Client: The target is the CRISPR-associated endoribonuclease Cas2: MKNMRCIYVVYDIQDDGLRSNLANILLFYGLHRVQYSVFNGLISMEDKYNLLREINSLSIGKEDKIHIFDLCKNCMSNAIMIGKIDEGKEHIIF

The starting antibody Fv is: VH: EVQLVESGGGLVQPGGSLRLSCAASGFTISRSGIHWVRQAPGKGLEWVGLIFLRNGETIYDPKFQDRATISADNSKNTAYLQMNSLRAEDTAVYYCARQVTFYRFYWGQGTLVTVSS VL: DIQMTQSPSSLSASVGDRVTITCRASRDIGKYLNWYQQKPGKAPKVLIYYANKLEEGVPSRFSGSGSGTDYTLTISSLQPEDFATYYCLQYFDMPYTFGQGTKVEIK

This is the structural model for those sequences.
């Protein structure tokens, strides 16, 4: 999987419909839901660029927030996950 | 040439099952969403569900959830719709559609499924 | 589920007429709406995506407009090949839903 990035998308969206719409966009680009408002996964640089462009076009409300974290491999290996852990691909397990 | 070709339609008895294929050529499905949509004779279009090939996630209209399964085989560049417990009301032309970007959908030609005794 | 109400359900028009078809969503769908043309025995063909963007190869007499809940497909000067059934699709939220269609017939 050359040129793949691990990203996390964390959001707080008030409108239920817009929140579902964002989740579907993230699924289309190959991310997985890991918490109610948190998606992560491996994404190519091309897909990341397209995803960012699509997120920037959303009409989010004044109280809405979307944060995107691009993690290096070393940063991922140092991540700490507590609680239920999915057996998904490329997740870090303590 | 970019194409989607549905196959596997035909006559099926009520209570039976069917497996439809959506074969892609001219592109690889691995980065697409593949949707299944049906149209009963003389009626409108009805969304059945999809598979996002980047992660394998499937999502269905709830009214089909308990008897439809969408899958894909990347090595054959083909997506599938399995439907069980067929009824006369499932008689329709079944289309697959490729979601190339989040906004753009391109349709196959359709395959007719007829459910009758 | 998001309901799409398409109107009119049918219309008769002459070559050269301006035709307007509307779709109303049961909630704001953020311009996540496409327009399709379907001729008898054929698969639907995309005309407009994301409410107002013209698909490559589609004649410029087709245009889309709208936002929020109300969306419009316009054919500025109807041609003989435009007699077909037209559908809108919302893909804002699942299940994705279509309008019931508008049949455009020759007068």
């Amino acid at each position: 999987m050359k040129n793949m990035r691990c990203i996390y998308v964390v959001y707080d969206i008030q409108d239920d419909g817009l929140r579902s719409n964002l989740a579907n966009i993230l699924l289309f680009y190959g991310l997985h839901r890991v918490q109610y408002s948190v998606f992560n996964g491996l994404i190519s640089m091309e897909d990341k660029y397209n995803l960012l462009r699509e997120i920037n076009s959303l009409s989010i409300g004044k109280e809405d927030k979307i944060h995107i974290f691009d993690l290096c491999k070393n940063c991922m290996s140092n991540a700490i996950m507590i609680g239920k852990i999915d057996e998904g691909k490329e997740h870090i397990i303590f | 040439e970019v194409q989607l070709v549905e196959s596997g339609g035909g006559l099926v008895q009520p209570g039976g099952s069917l497996r439809l294929s959506c074969a892609a050529s001219g592109f690889t499905i691995s980065r697409s969403g593949i949707h299944w949509v049906r149209q009963a004779p003389g009626k409108g279009l009805e969304w059945v569900g999809l598979i996002f090939l980047r992660n394998g996630e499937t999502i269905y209209d709830p009214k089909f959830q308990d008897r439809a399964t969408i899958s894909a085989d990347n090595s054959k560049n083909t997506a599938y719709l399995q439907m069980n417990s067929l009824r006369a009301e499932d008689t329709a032309v079944y289309y697959c559609a490729r979601q190339v970007t989040f906004y753009r959908f391109y349709w196959g030609q359709g395959t007719l499924v007829t459910v009758s005794s | 589920d998001i309901q799409m109400t398409q109107s009119p359900s049918s219309l008769s028009a002459s070559v050269g007429d301006r035709v307007t078809i509307t779709c109303r969503a049961s909630r704001d769908i953020g311009k996540y709406l496409n327009w399709y043309q379907q001729k008898p025995g054929k698969a639907p063909k995309v005309l407009i995506y994301y409410a107002n963007k013209l698909e490559e190869g589609v004649p410029s007499r087709f245009s889309g407009s709208g936002s929020g809940t109300d969306y419009t497909l316009t054919i500025s000067s109807l041609q003989p090949e435009d007699f077909a059934t037209y559908y809108c699709l919302q893909y804002f939220d699942m299940p994705y839903t279509f309008g019931q269609g508008t049949k455009v017939e020759i007068k």

Consultant: All structures and binding effects here are computed predictions, not laboratory measurements.

Client: Numbering each chain sequentially, with HC for heavy and LC for light, identify the impact of LC D93→L on binding strength.

Consultant: Predicted binding strength increases. In CDR-L3, the aspartate only grazes target S20 and N24, whereas leucine packs against G17 and S20. Glycine leaves a helix surface exposed, which plausibly suits a nonpolar neighbour. This design becomes the reference.

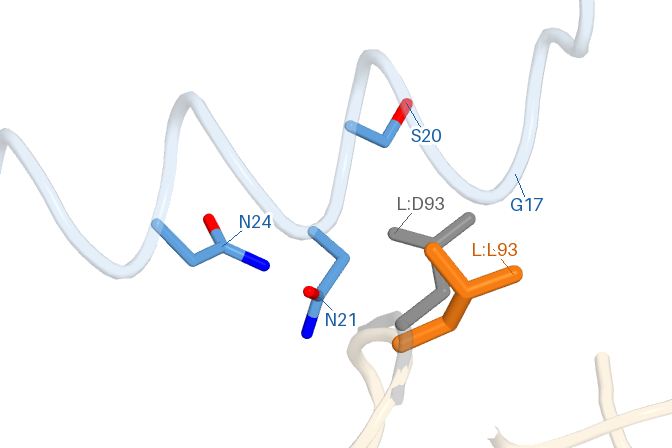
LC D93→L near target G17, S20, N21 and N24, with the old side chain gray, the new one orange and the target's residues blue. These views use one predicted model apiece and draw its polar contacts as dashes; some don't hold up in repeat predictions, and the text doesn't count them.

Client: Rate HC G33→K as positive, negative or null for affinity.

Consultant: Strongly negative, by prediction. This CDR-H1 glycine lies just within reach of target F28, and lysine leaves the complex without a reliable pose. There may be no room for a long, charged side chain. Glycine stays.

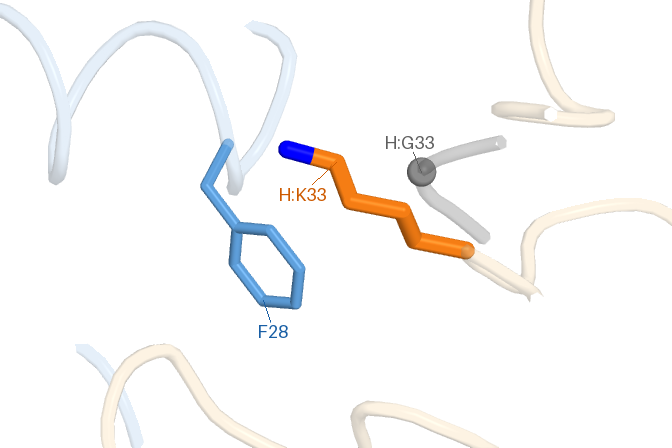
HC G33→K beside target F28.

Client: How does LC Y32→P change affinity?

Consultant: It is expected to lower it sharply. The CDR-L1 tyrosine packs on target N21 and hydrogen-bonds to E54. Proline keeps only the N21 contact and may distort the loop. HC F102 gains a backbone hydrogen bond to E54, but the reference stands.

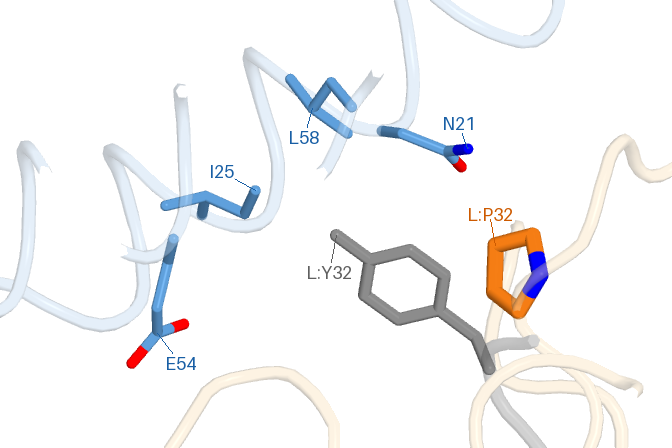
LC Y32→P with target N21, I25, E54 and L58.

Client: True or false: HC F52→W costs some binding.

Consultant: True, in the model. Both rings pack against target L27 and F28 from CDR-H2, but with tryptophan, HC R54 loses its packing on F28. The larger ring may crowd its neighbour, and it is not kept.

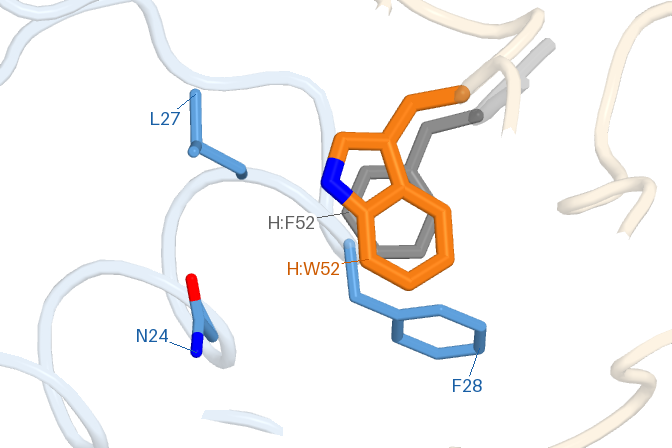
HC F52→W with target N24, L27 and F28.

Client: Is HC T101→V likely to hurt the interaction?

Consultant: No, predicted binding stays about the same. The CDR-H3 threonine brushes target F28, while valine rests against N50. HC F102 adds a backbone hydrogen bond to target E54, and LC Y32 packs on L58, to no net benefit. Threonine stays.

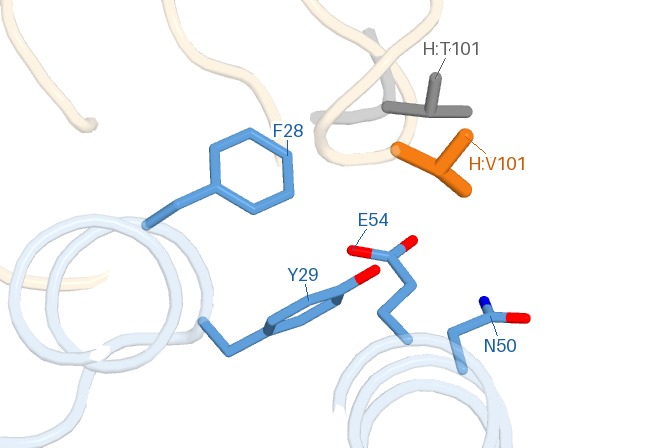
HC T101→V with target F28, Y29, N50 and E54.

Client: What is the impact of HC F52→Y?

Consultant: Computed binding strength increases. The ring still packs on target L27 and F28, and the added hydroxyl hydrogen-bonds to N24, as LC Y96 now does too. Gaining a polar partner without giving up packing may explain it. This is the new reference.

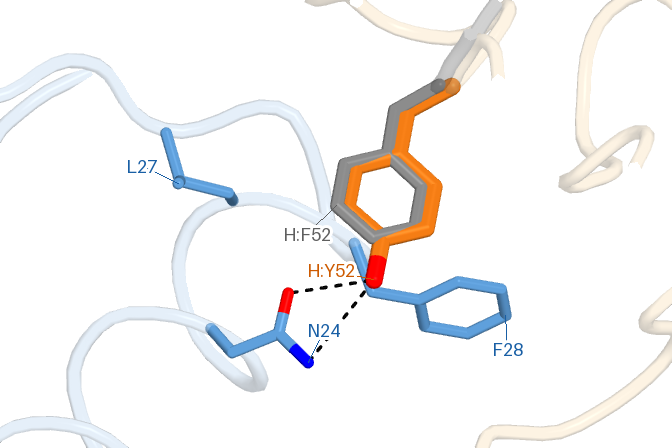
HC F52→Y with target N24, L27 and F28.

Client: Is HC Y52→H positive, negative or null?

Consultant: The prediction is strongly negative. Histidine still meets target L27 and F28, but the N24 hydrogen bonds from this position and LC Y96 disappear, as does LC Y32's packing on target I25. A small polar ring probably suits the hydrophobic patch poorly. Tyrosine stays.

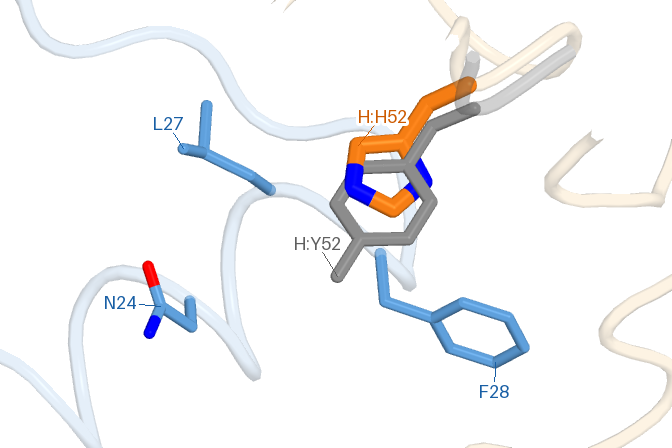
HC Y52→H with target N24, L27 and F28.

Client: What does LC Y91→W do to affinity?

Consultant: It lowers predicted affinity. Either residue hardly reaches target N21 from CDR-L3. HC F102 gains packing on target E54, while LC Y32 loses I25. The extra bulk may disturb neighbouring loops, though direct contacts don't explain the loss. The change is dropped.

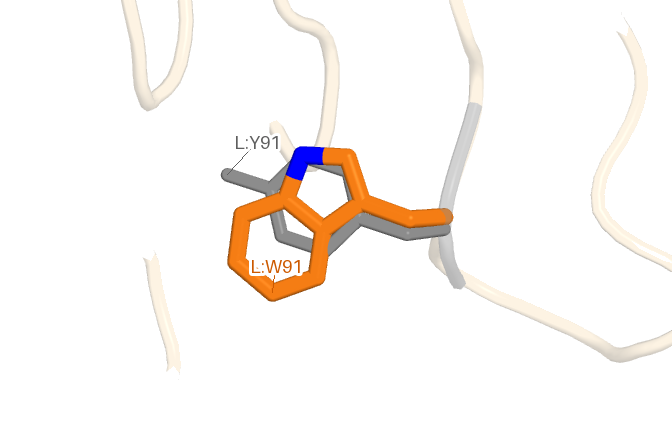
LC Y91→W, with no target residue close enough to be drawn.

Client: True or false: LC Y32→L gives up some binding.

Consultant: True, binding is predicted to weaken. In this reference, tyrosine hydrogen-bonds to target N21 and packs on N21 and I25. Leucine, shorter and without a hydroxyl, only skims N21. The reference is unchanged.

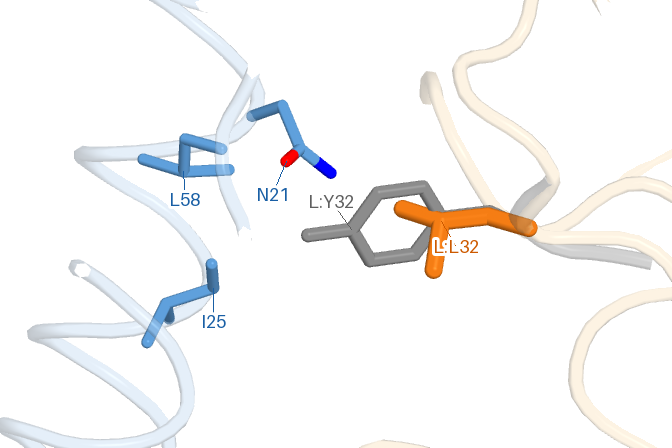
LC Y32→L with target N21, I25 and L58.

Client: Would HC Y103→R hurt the interaction?

Consultant: No, it is predicted to help. The CDR-H3 tyrosine simply packs on target E54. Arginine keeps that packing and adds a salt bridge to E54 and a hydrogen bond to S57, so charge pairing is a likely reason. HC F102 also packs on E54, and LC Y32 shifts there from target N21 and I25. This design becomes the reference.

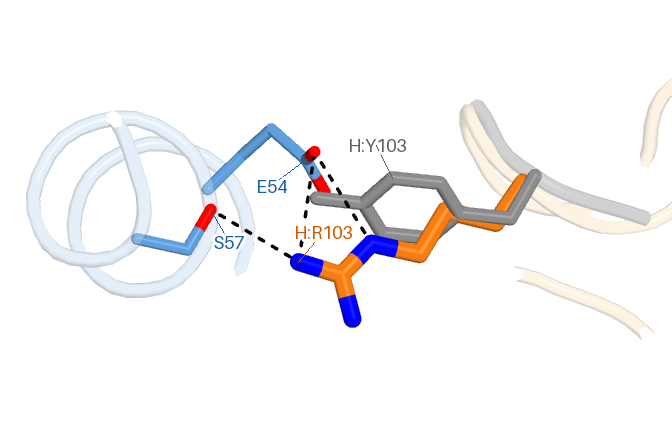
HC Y103→R with target E54 and S57.

Client: Identify the impact of HC Q99→F.

Consultant: Predicted binding strength falls steeply. The CDR-H3 glutamine packs against target F28, and with phenylalanine no dependable pose emerges. F28 is already surrounded by binder residues, so another rigid ring may not fit. Glutamine stays.

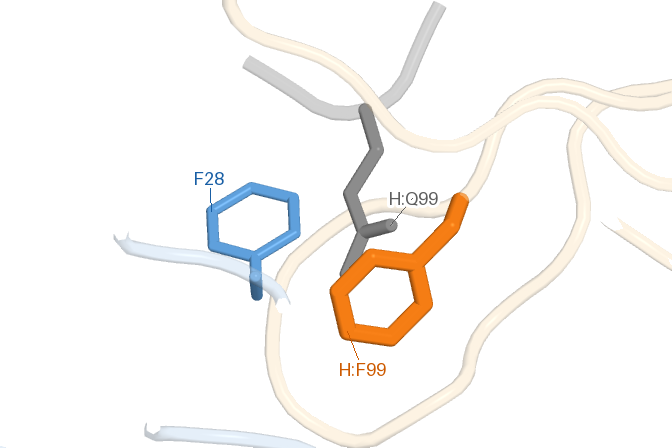
HC Q99→F beside target F28.

Client: How do you rate LC Y96→Q?

Consultant: Null, going by the prediction. The CDR-L3 tyrosine's hydrogen bond to target N24 is lost, and glutamine finds no lasting partner, while LC M94 gains packing on N24. That bond appears dispensable, but with nothing gained, the reference holds.

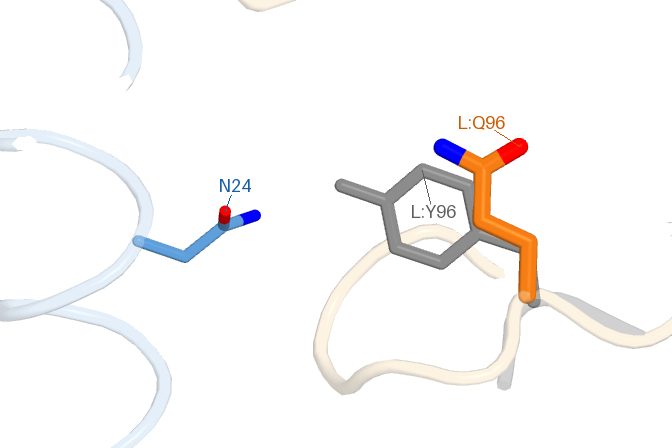
LC Y96→Q beside target N24.

Client: How does LC Y50→N affect affinity?

Consultant: Modelled affinity is about the same. The CDR-L2 tyrosine only brushes target S57, and asparagine makes no stable contact. LC Y32 trades target E54 and L58 for a hydrogen bond to N21, suggesting it can serve in either arrangement. The change is not kept.

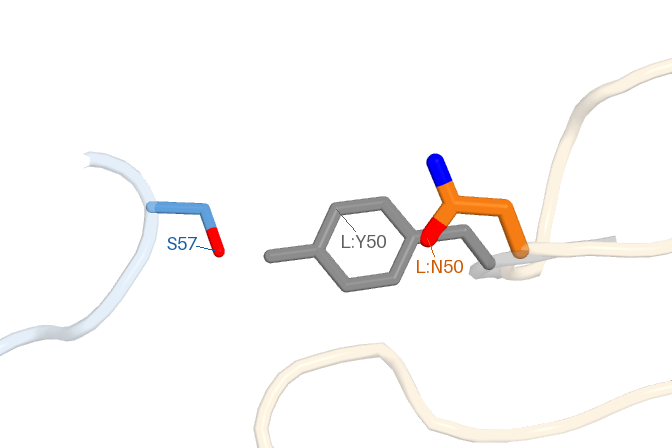
LC Y50→N beside target S57.

Client: True or false: LC Y32→E costs binding.

Consultant: True, and the predicted loss is large. Tyrosine hydrogen-bonds to target E54 and packs on E54 and L58, whereas glutamate only hydrogen-bonds to N21. HC F102 leaves target N24, I25 and F28 for R53 and E54, and HC T101 meets N50. Losing the ring and placing a negative charge near E54 may together unsettle the interface. Tyrosine stays.

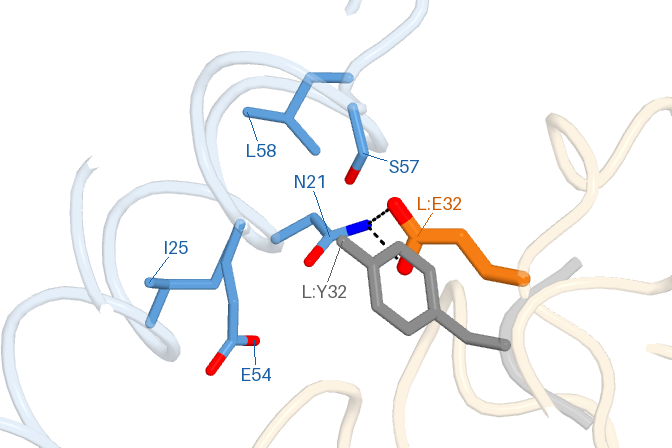
LC Y32→E with target N21, I25, E54, S57 and L58.

Client: Is HC R31→G likely to do harm?

Consultant: No, the computed interaction holds about level. The CDR-H1 arginine forms salt bridges with target E46 and D47, and glycine makes no steady contact. Those bridges may be exposed to water and so worth little. The reference remains.

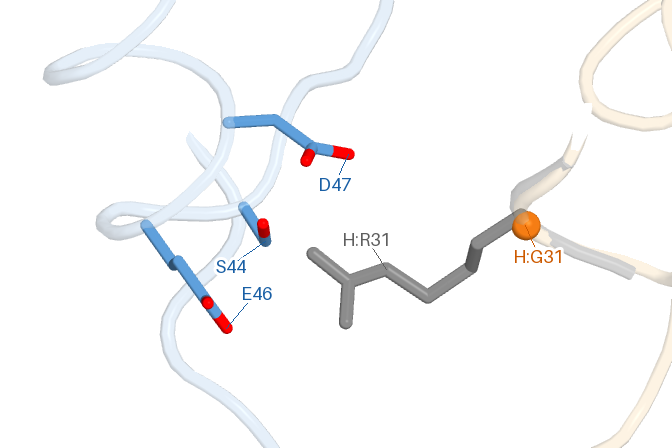
HC R31→G with target S44, E46 and D47.

Client: And the impact of HC R31→Y?

Consultant: Predicted binding strength is essentially unaffected. The same salt bridges go, and the ring finds nothing lasting in their place, so this position seems tolerant. Arginine is retained.

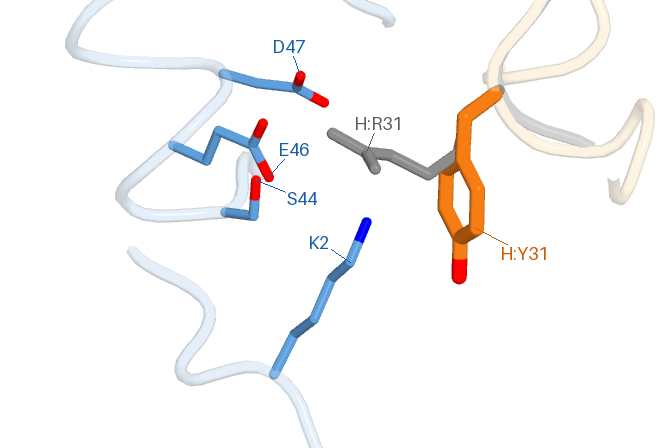
HC R31→Y with target K2, S44, E46 and D47.

Client: Rate HC Y52→I for affinity.

Consultant: Null, as modelled. Isoleucine keeps the packing on target L27 and F28, but this position, HC F102 and LC Y96 all lose contact with N24. HC F102 gains packing and a backbone hydrogen bond with target Y29, and HC R54 packs on D47, which may compensate. Neither a ring nor the N24 bond seems essential here. The reference stays.

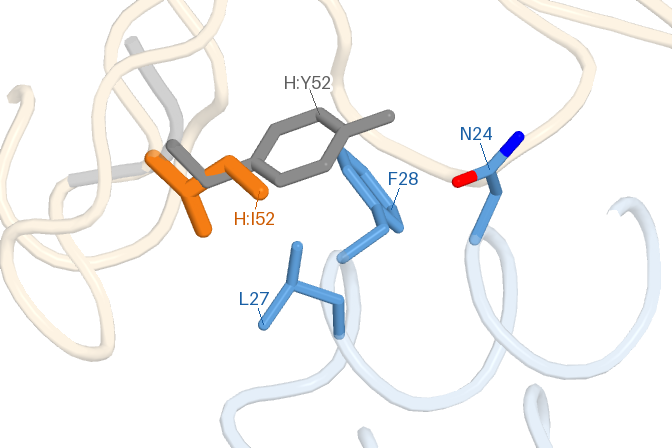
HC Y52→I with target N24, L27 and F28.

Client: Which design is best overall?

Consultant: The one with LC D93→L + HC F52→Y + HC Y103→R, predicted to bind far better than the start, with a confidently modelled interface: VH: EVQLVESGGGLVQPGGSLRLSCAASGFTISRSGIHWVRQAPGKGLEWVGLIYLRNGETIYDPKFQDRATISADNSKNTAYLQMNSLRAEDTAVYYCARQVTFRRFYWGQGTLVTVSS VL: DIQMTQSPSSLSASVGDRVTITCRASRDIGKYLNWYQQKPGKAPKVLIYYANKLEEGVPSRFSGSGSGTDYTLTISSLQPEDFATYYCLQYFLMPYTFGQGTKVEIK

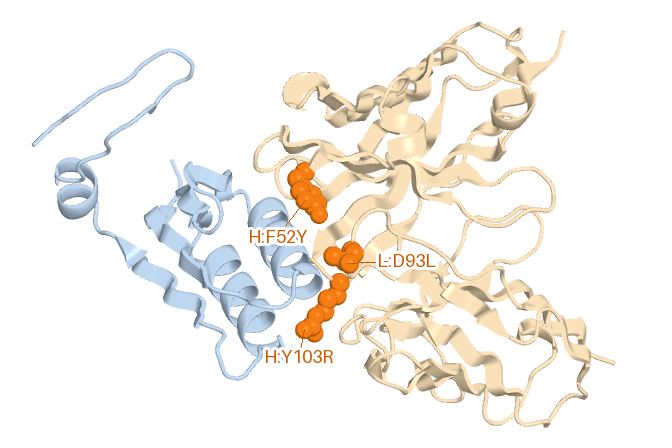
The whole final complex, with the target pale blue, the binder pale orange and the side chains that differ from the start as orange spheres.

Client: What does this target want from a binder?

Consultant: The predictions favor hydrophobic cover over target I25, L27 and F28, supplied by HC F102 and HC position 52. At 52, tyrosine and isoleucine do comparably well, phenylalanine trails tyrosine, and tryptophan and histidine fare poorly. HC R54 and N55 hydrogen-bond to the nearby target backbone, though neither is varied here.

Along target G17 to N21, the predictions favor nonpolar packing, with leucine at LC 93 beside LC F92. Target E54 and S57 suit arginine at HC 103, and tyrosine at LC 32 outperforms proline, leucine and glutamate.

HC 31 and 101 and LC 50 and 96 tolerate the changes tried, so a salt bridge or hydrogen bond does not automatically add predicted affinity. The models argue against added bulk at HC G33 and Q99 beside target F28, tryptophan at LC 91, and giving up the tyrosine at LC 32.